# Minibinder variants against a Bacillota ADP-ribose pyrophosphatase

The starting design is an 88-residue minibinder that lays its third and fourth helices against a loop and a helix of ADP-ribose pyrophosphatase from Bacillota. All structures and binding outcomes here are computed predictions, not assay results.

Target sequence: MTGYIKFLRDYVGHQPIQMVGAGVFVENERGELLLGLRIDNHCWGTAGGAVELGETVEEGAKREMFEETGLIAEELELLGVFSGEDTHYTYPNGDEVYVIDVKFVCRKFHGTLKPQESEVSELRFFPIAELPENISPMEIISVNKYLQMRKNFRS

Starting design: SEEDTKKLAERIEKAIAKFVKNGGKVDEKLVELLQEVVEEGIKDEDYKKMVENLEERYLEAKKKGDKKAIKNIMQRAANVLSILLGEL

Computed backbone of the complex, before any changes:
Amino acid sequence: MTGYIKFLRDYVGHQPIQMVGAGVFVENERGELLLGLRIDNHCWGTAGGAVELGETVEEGAKREMFEETGLIAEELELLGVFSGEDTHYTYPNGDEVYVIDVKFVCRKFHGTLKPQESEVSELRFFPIAELPENISPMEIISVNKYLQMRKNFRS
Amino acid sequence: SEEDTKKLAERIEKAIAKFVKNGGKVDEKLVELLQEVVEEGIKDEDYKKMVENLEERYLEAKKKGDKKAIKNIMQRAANVLSILLGEL
Repeated sequence: MTGYIKFLRDYVGHQPIQMVGAGVFVENERGELLLGLRIDNHCWGTAGGAVELGETVEEGAKREMFEETGLIAEELELLGVFSGEDTHYTYPNGDEVYVIDVKFVCRKFHGTLKPQESEVSELRFFPIAELPENISPMEIISVNKYLQMRKNFRS
Repeated sequence: SEEDTKKLAERIEKAIAKFVKNGGKVDEKLVELLQEVVEEGIKDEDYKKMVENLEERYLEAKKKGDKKAIKNIMQRAANVLSILLGEL
């Protein structure tokens, strides 16, 4: 069975669509940020993906976090919603999207790290001082907001 | 001094605006300004280390001729300067 976006593509082809995405900045007790190295573009990013029909954005975020990382969120805090041209992207296969990207922060979770091998080649907790510079282009705006939030709370 | 801090903030604002206007074209002044902000006494140890790491990675990327790394580093530098500007 295919997901909602794959189903739409059967009918609209490569035409631009608007999709809702949900993702999670997972932060451990040492204040390190979990990132995954994406197989498709070799860029680091947060766990996340399309919200499915009938899911809340929170449900989608928790599901994607578990699928991609093996971790189970106990609590989510809304960081923000990112949209418009900053989340506009054309995939290598020609599919064009505008993402309404809902990002959460998760500081309380359990489970064992297990990368989803079809999408992520490596999972790593980074001190914010050592964040990789090759962040997925669509996530740069939300990573910047996350960094700003971290600085505001610590000052 | 407050006057020196205001002048630094103005230079940062101008450099970021130029970087955005030029479509993210590489500008070594961004890395230089990060160093100046640290020297002016930012209190956040994580950001101080981040700036040091960016400078090291920038020099390494230049030595290798790694244009993609340099572009990513410039974008990060502009974003970090924007955040630290609020501290000045």

Binder helix 3 follows the target loop from Ile128 to Glu133. Helix 4 also meets target Glu133, then runs along the target helix from Asn144 to Lys151, where binder Asp44 and Glu87 both form salt bridges. Each variant is made from and compared with the baseline, the best design so far. Mutations always refer to the binder.

1. Glu13Leu/Met50Val/Glu52Lys/Asn72Arg changes two glutamates with no lasting target contact, along with Met50, which lies against target Ile128 and Ala129, and Asn72, which meets target Glu133 and Asn134. The variant ranks far lower and is dropped. It cannot be placed reliably on the target, so its contacts are unknown. Valine may lack methionine's reach, but no single mutation can be blamed.

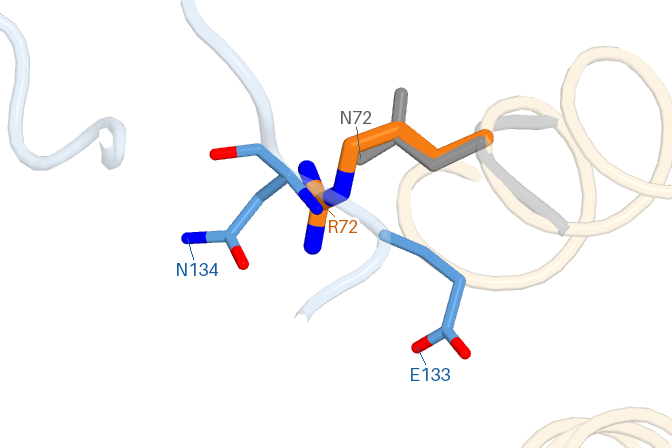
Asn72Arg overlaid on the baseline pose, with the old side chain gray, the new one orange, and target Glu133 and Asn134 blue. The close-ups each come from a single predicted structure, whose polar contacts are dashed; the text follows the consensus of the predictions, so the two can differ.

2. Asp46Glu/Met50Leu/Asn72Asp/Glu87Asp alters the residues touching target Ile128 (Asp46 and Met50), Ala129 (Met50), Glu133 and Asn134 (Asn72), and Lys151 (Glu87). Predicted affinity decreases sharply, and the baseline stays. No dependable pose emerges. An aspartate at 72 could repel target Glu133, though its effect is not separated from the others.

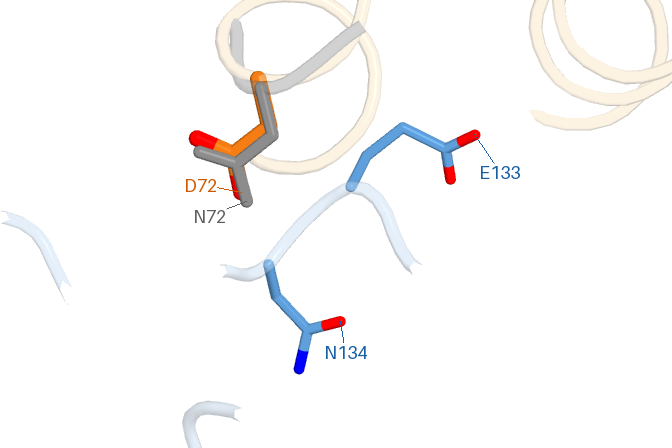
Asn72Asp overlaid on the baseline pose beside target Glu133 and Asn134.

3. Asp46Glu alone adds one methylene to a helix 3 residue resting against target Ile128. The variant is expected to be a much weaker binder and is not kept. Its placement is uncertain, so contacts offer no explanation. With charge unchanged, side-chain geometry presumably matters in this background.

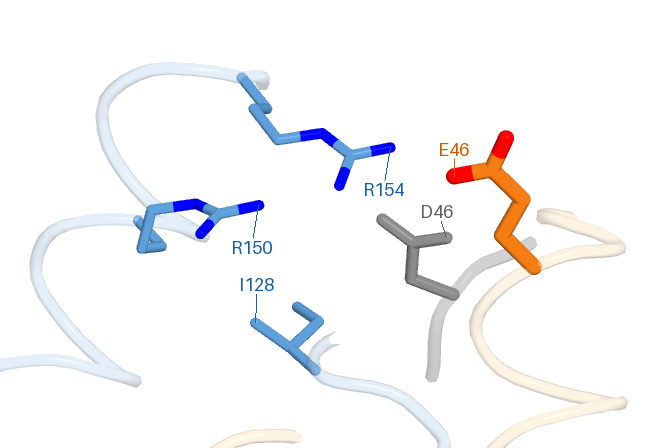
Asp46Glu overlaid on the baseline pose near target Ile128, Arg150 and Arg154.

4. Ile73Asn puts a polar amide in helix 4 where isoleucine leans on target Glu133. This is predicted to destabilize the complex greatly, and Ile73 stays. The variant has no well-defined bound position. A nonpolar side chain probably suits the methylene groups of that glutamate better, and asparagine is also a poor helix former.

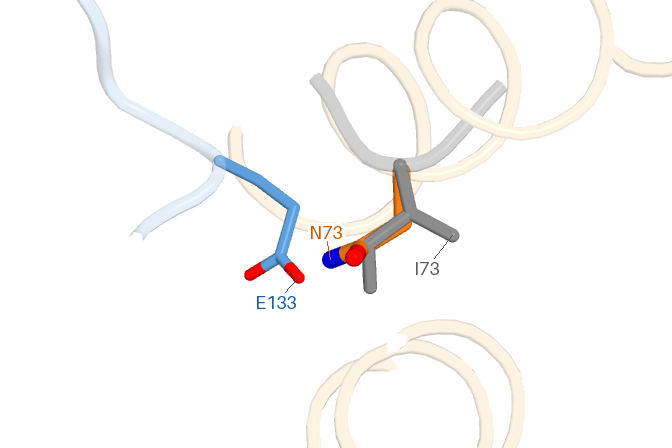
Ile73Asn overlaid on the baseline pose beside target Glu133.

5. Asp46Met replaces the acid next to target Ile128 with a flexible hydrophobic chain. It ranks far below the baseline and is discarded, with no reliable pose. Hydrophobicity alone seems insufficient here, perhaps because target Arg150 and Arg154 are nearby and favor a suitably placed negative charge.

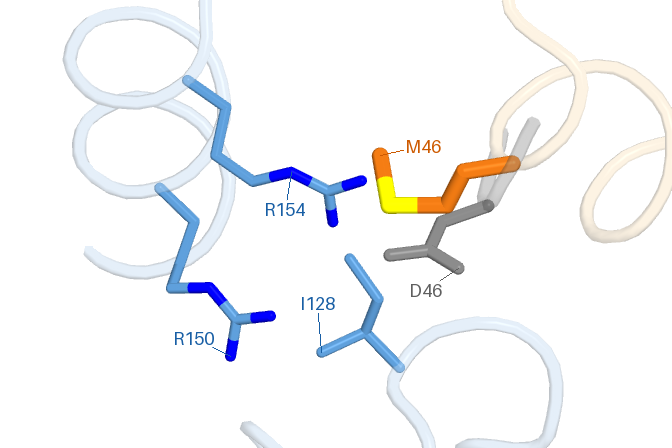
Asp46Met overlaid on the baseline pose near target Ile128, Arg150 and Arg154.

6. Asp44Gln/Met50Val/Arg57Lys/Ile83Asp spans the interface. Asp44 pairs with target Lys151, and Met50 covers target Ile128 and Ala129. Arg57 hydrogen-bonds to the target backbone at Glu130 and Leu131 and pairs with Glu133, while Ile83 sits against target Leu147, Gln148 and Lys151. Predicted affinity decreases steeply, leaving the baseline unchanged. No trustworthy pose results. Plausible costs include a charge against target Leu147 and the loss of arginine's broad hydrogen-bonding group.

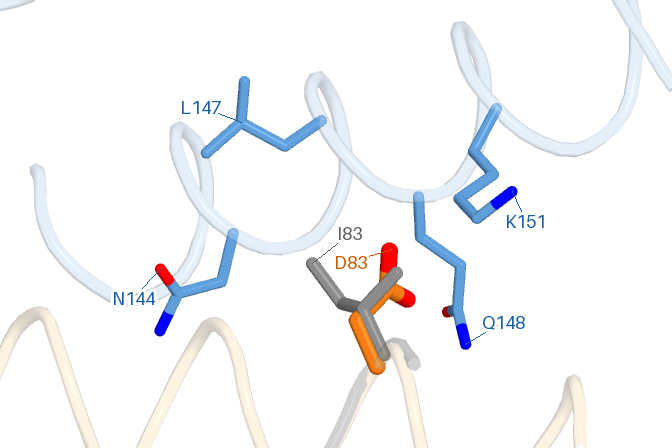
Ile83Asp overlaid on the baseline pose near target Asn144, Leu147, Gln148 and Lys151.

7. Asp44Ser puts a small neutral residue in the binder loop, where aspartate forms a salt bridge with target Lys151. The variant ranks much lower and is set aside. Its contacts cannot be assigned. Aspartate may contribute through its charge near a basic patch, or by shaping the loop leading into helix 3.

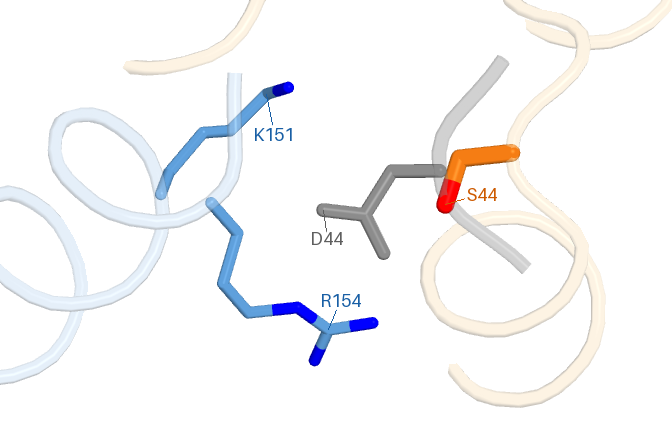
Asp44Ser overlaid on the baseline pose near target Lys151 and Arg154.

8. Glu87Asp shortens the helix 4 acid that both lies against target Lys151 and forms a salt bridge with it. Predicted affinity increases, and this variant becomes the baseline. Asp87 keeps the salt bridge without the packing. The shorter chain may lose less freedom when it pairs with the lysine.

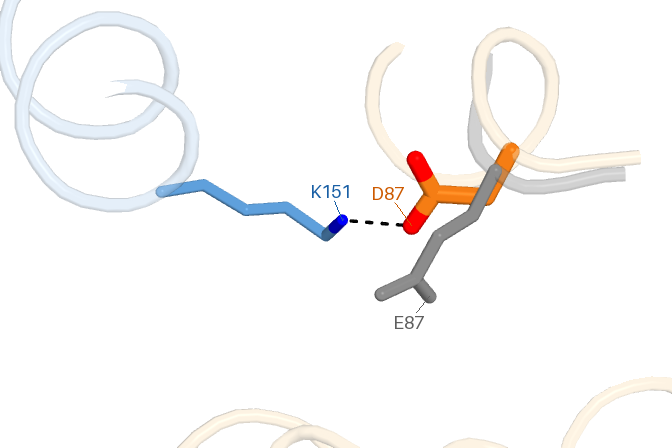
Glu87Asp beside target Lys151.

9. Arg57Met/Asn72His/Asn79Arg/Leu84Phe changes Arg57, which grips the target loop at Glu130, Leu131 and Glu133, and Asn72, which touches target Glu133. Asn79 hydrogen-bonds to target Asn144, and Leu84 only grazes target Lys151. The combination is expected to be a far weaker binder and is dropped. It has no settled pose. Methionine cannot make arginine's polar bonds, a likely cost that is not tested alone.

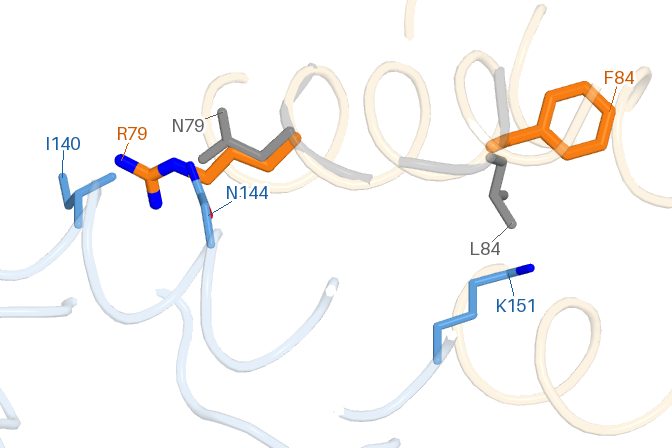
Asn79Arg/Leu84Phe overlaid on the baseline pose near target Ile140, Asn144 and Lys151.

10. Val20Lys/Val26Pro/Asp46Glu/Val51Ala replaces three valines with no regular target contact (in helix 1, a loop and helix 3), plus Asp46, which in this baseline pairs with target Arg154. The variant ranks higher, and all four mutations carry forward. Glu46 touches target Ile128 and forms salt bridges with both Arg150 and Arg154. Elsewhere, binder Asp44 gains packing against target Lys151, and binder Arg76 loses its hydrogen bond to the target Leu131 backbone. Reaching both arginines may help, yet Asp46Glu alone ranks far lower in variant 3. Any benefit therefore seems to depend on Asp87 or the valine replacements, and those replacements could also matter in their own right.

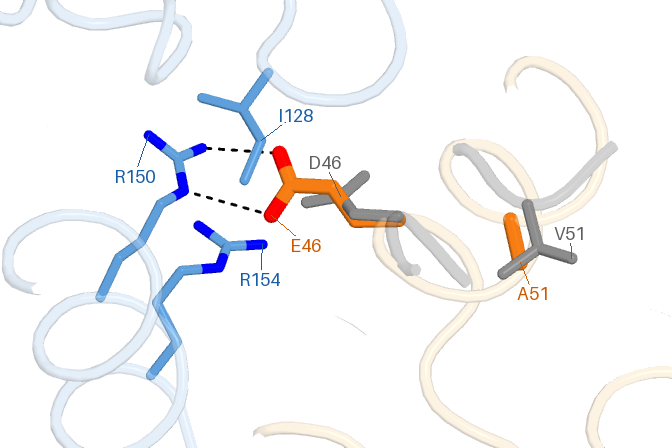
Asp46Glu/Val51Ala with target Ile128, Arg150 and Arg154.

11. Glu46Asp/Met50Val/Arg57Lys/Ile83Leu keeps each residue's chemical class. On the target, Glu46 reaches Ile128 and the two arginines, Met50 and Arg57 hold the loop, and Ile83 meets Leu147, Gln148 and Lys151. The set is predicted to destabilize the complex severely and is not adopted. No clear binding position remains, suggesting that length or shape matters at one or more of these sites.

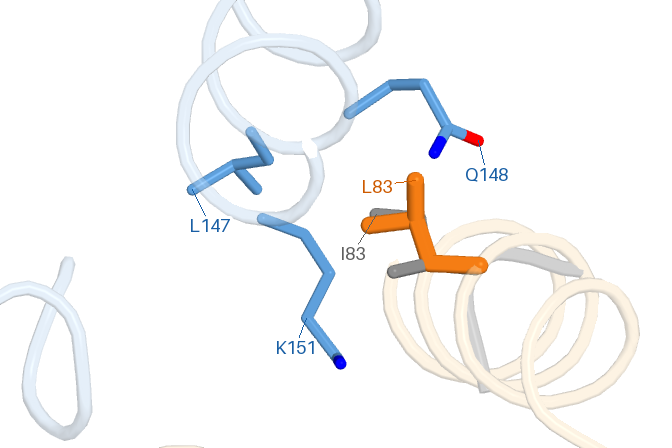
Ile83Leu overlaid on the baseline pose near target Leu147, Gln148 and Lys151.

12. Lys25Pro/Glu46Asp/Met50Val/Arg76Gln again shortens two residues over target Ile128. It also changes Lys25, a loop residue without a steady partner, and Arg76, which hydrogen-bonds to the target Pro132 backbone and touches Glu133. It ranks far lower, so the baseline holds. The pose is too uncertain to give contacts. Lost reach toward the target is a possible cause, but the mutations cannot be judged individually.

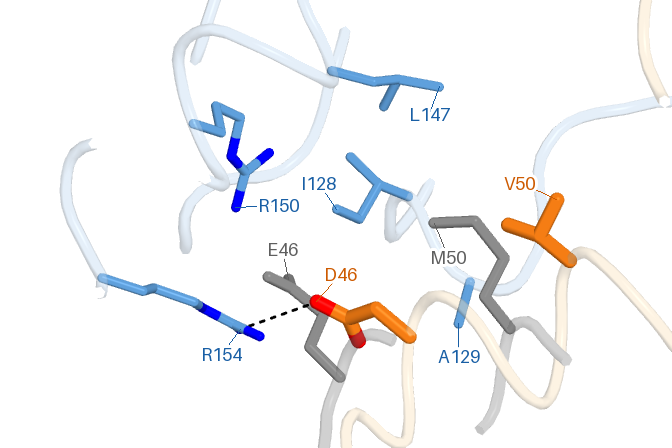
Glu46Asp/Met50Val with target Ile128, Ala129, Leu147, Arg150 and Arg154.

13. Asp87Gln exchanges the acid paired with target Lys151 for a longer, neutral amide. A large decrease in predicted affinity follows, and Asp87 stays. The variant cannot be positioned with confidence. Since both aspartate and glutamate support a salt bridge here, the missing charge is the likely reason.

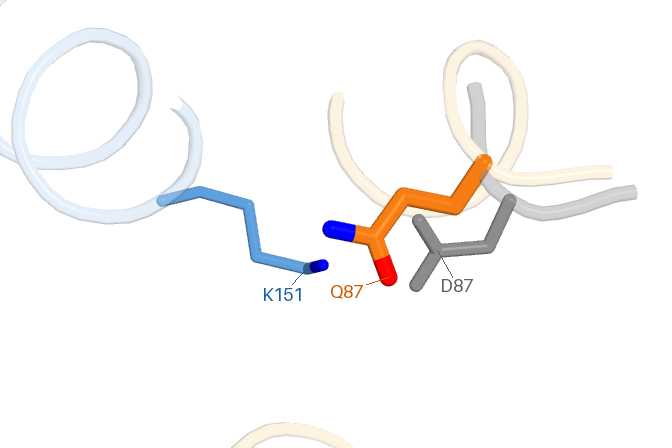
Asp87Gln overlaid on the baseline pose beside target Lys151.

14. Asp44Pro replaces the loop aspartate that now both touches and pairs with target Lys151. The result is expected to be a much weaker binder and is discarded. It lacks a dependable pose. Like serine, proline removes the carboxylate, and its ring may also distort the approach to helix 3.

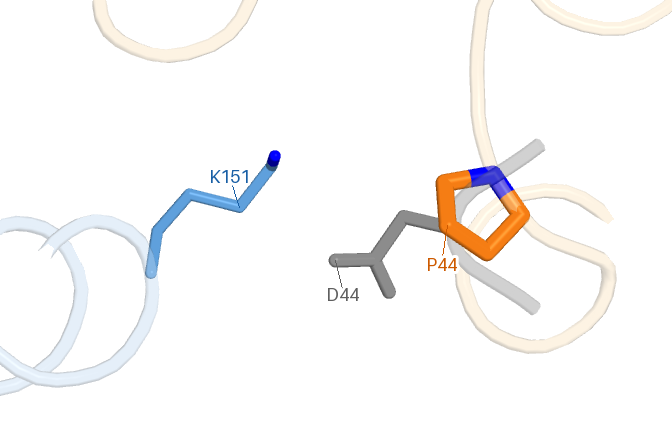
Asp44Pro overlaid on the baseline pose beside target Lys151.

15. Glu40Met changes a helix 2 residue with no persistent target contact. The variant ranks about level with the baseline, which keeps Glu40. Met40 does not engage the target either, which probably explains the indifference.

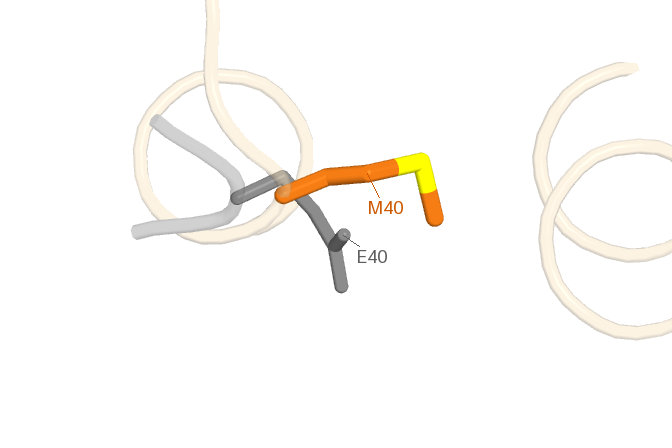
Glu40Met, with no target residue near enough to draw.

16. Tyr47Phe removes the hydroxyl from a helix 3 residue that lies against target Ile128 and Lys151 and hydrogen-bonds to the Leu147 backbone. The mutation is predicted to stabilize the complex and joins the baseline. Phe47 nestles against target Ile128, Leu147 and Lys151. The hydrogen bond is gone, as is the salt bridge from binder Asp44 to target Lys151. This largely nonpolar patch may favor a plain ring because the hydroxyl's bond does not repay the cost of shedding water.

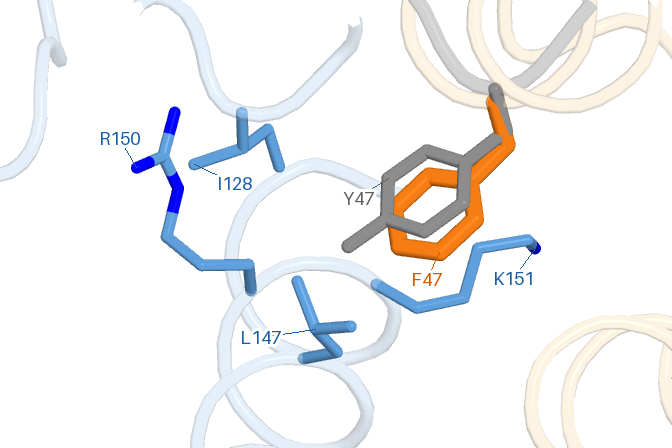
Tyr47Phe among target Ile128, Leu147, Arg150 and Lys151.

17. Thr5Lys/Leu59Glu/Gln75Arg/Gly86Pro changes three residues without lasting target contacts, plus Gln75 in helix 4, which brushes target Ile140 and Asn144. Predicted affinity is essentially unchanged, and none of the mutations is kept. Arg75 now rests on target Ile140, while the others remain unengaged. The added contact may be worth little, or be offset by the other changes.

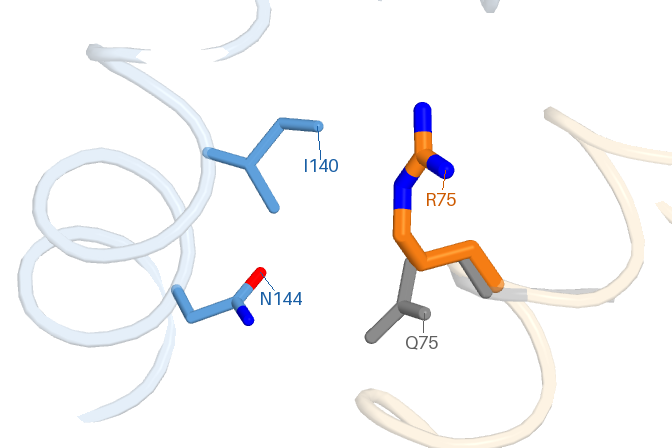
Gln75Arg near target Ile140 and Asn144.

18. Asn53His/Ile73Lys/Ile83Thr/Leu84Tyr alters Asn53, which hydrogen-bonds to the target Ala129 backbone, and three helix 4 residues. Ile73 touches target Glu133, Ile83 covers target Leu147, Gln148 and Lys151, and Leu84 skims that lysine. The variant ranks far lower and is dropped, without a reliable pose. Making both isoleucines polar may weaken packing, in line with variant 4, though the other mutations could contribute.

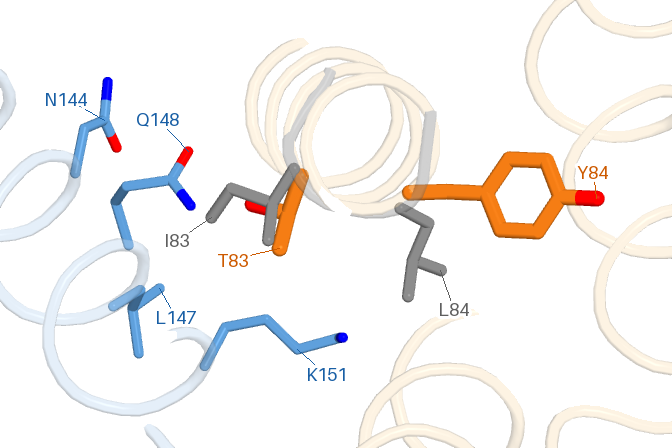
Ile83Thr/Leu84Tyr overlaid on the baseline pose near target Asn144, Leu147, Gln148 and Lys151.

The best design overall is variant 16, which carries Val20Lys/Val26Pro/Asp46Glu/Tyr47Phe/Val51Ala/Glu87Asp. It ranks far higher than the start, and its interface is predicted with confidence.

Final design: SEEDTKKLAERIEKAIAKFKKNGGKPDEKLVELLQEVVEEGIKDEEFKKMAENLEERYLEAKKKGDKKAIKNIMQRAANVLSILLGDL

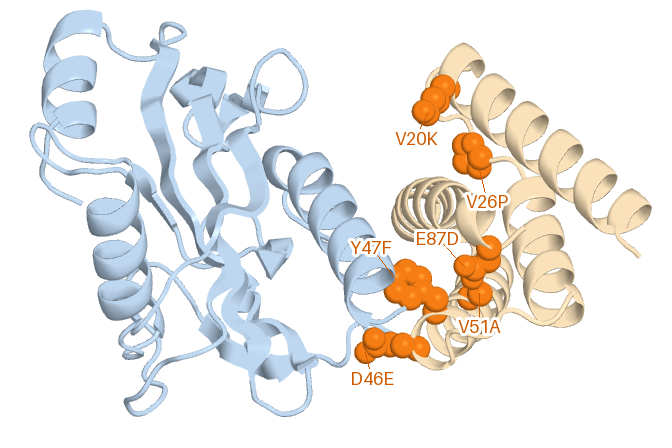
The final complex, with the target pale blue, the binder pale orange and side chains that differ from the start as orange spheres.

Against this target, the predictions favor a nonpolar center bordered by acids. Binder Phe47, Met50 and Ile83 cover the surface around target Ile128 and Leu147, with phenylalanine preferred to tyrosine at 47. Binder Asp87 pairs with target Lys151 and outranks both glutamate and glutamine. Binder Glu46 reaches target Arg150 and Arg154, but is favored only alongside other mutations. Aspartate is preferred to serine or proline at binder position 44, although the final design does without its salt bridge.

Along the target loop, the favored design offers hydrogen-bond donors to the backbone through binder Asn53, Arg57 and Arg76. Target Glu133 receives a positive partner in binder Arg57 and a nonpolar neighbor in Ile73, while on the target helix Asn144 bonds to the amide of binder Asn79.

The predictions argue against neutral replacements at binder positions 44, 46 and 87, and against a polar residue at 73. Every variant altering 50, 53, 57, 72, 76, 79 or 83 also ranks far lower, but always with several mutations at once, so keeping those side chains is a cautious default rather than a demonstrated need.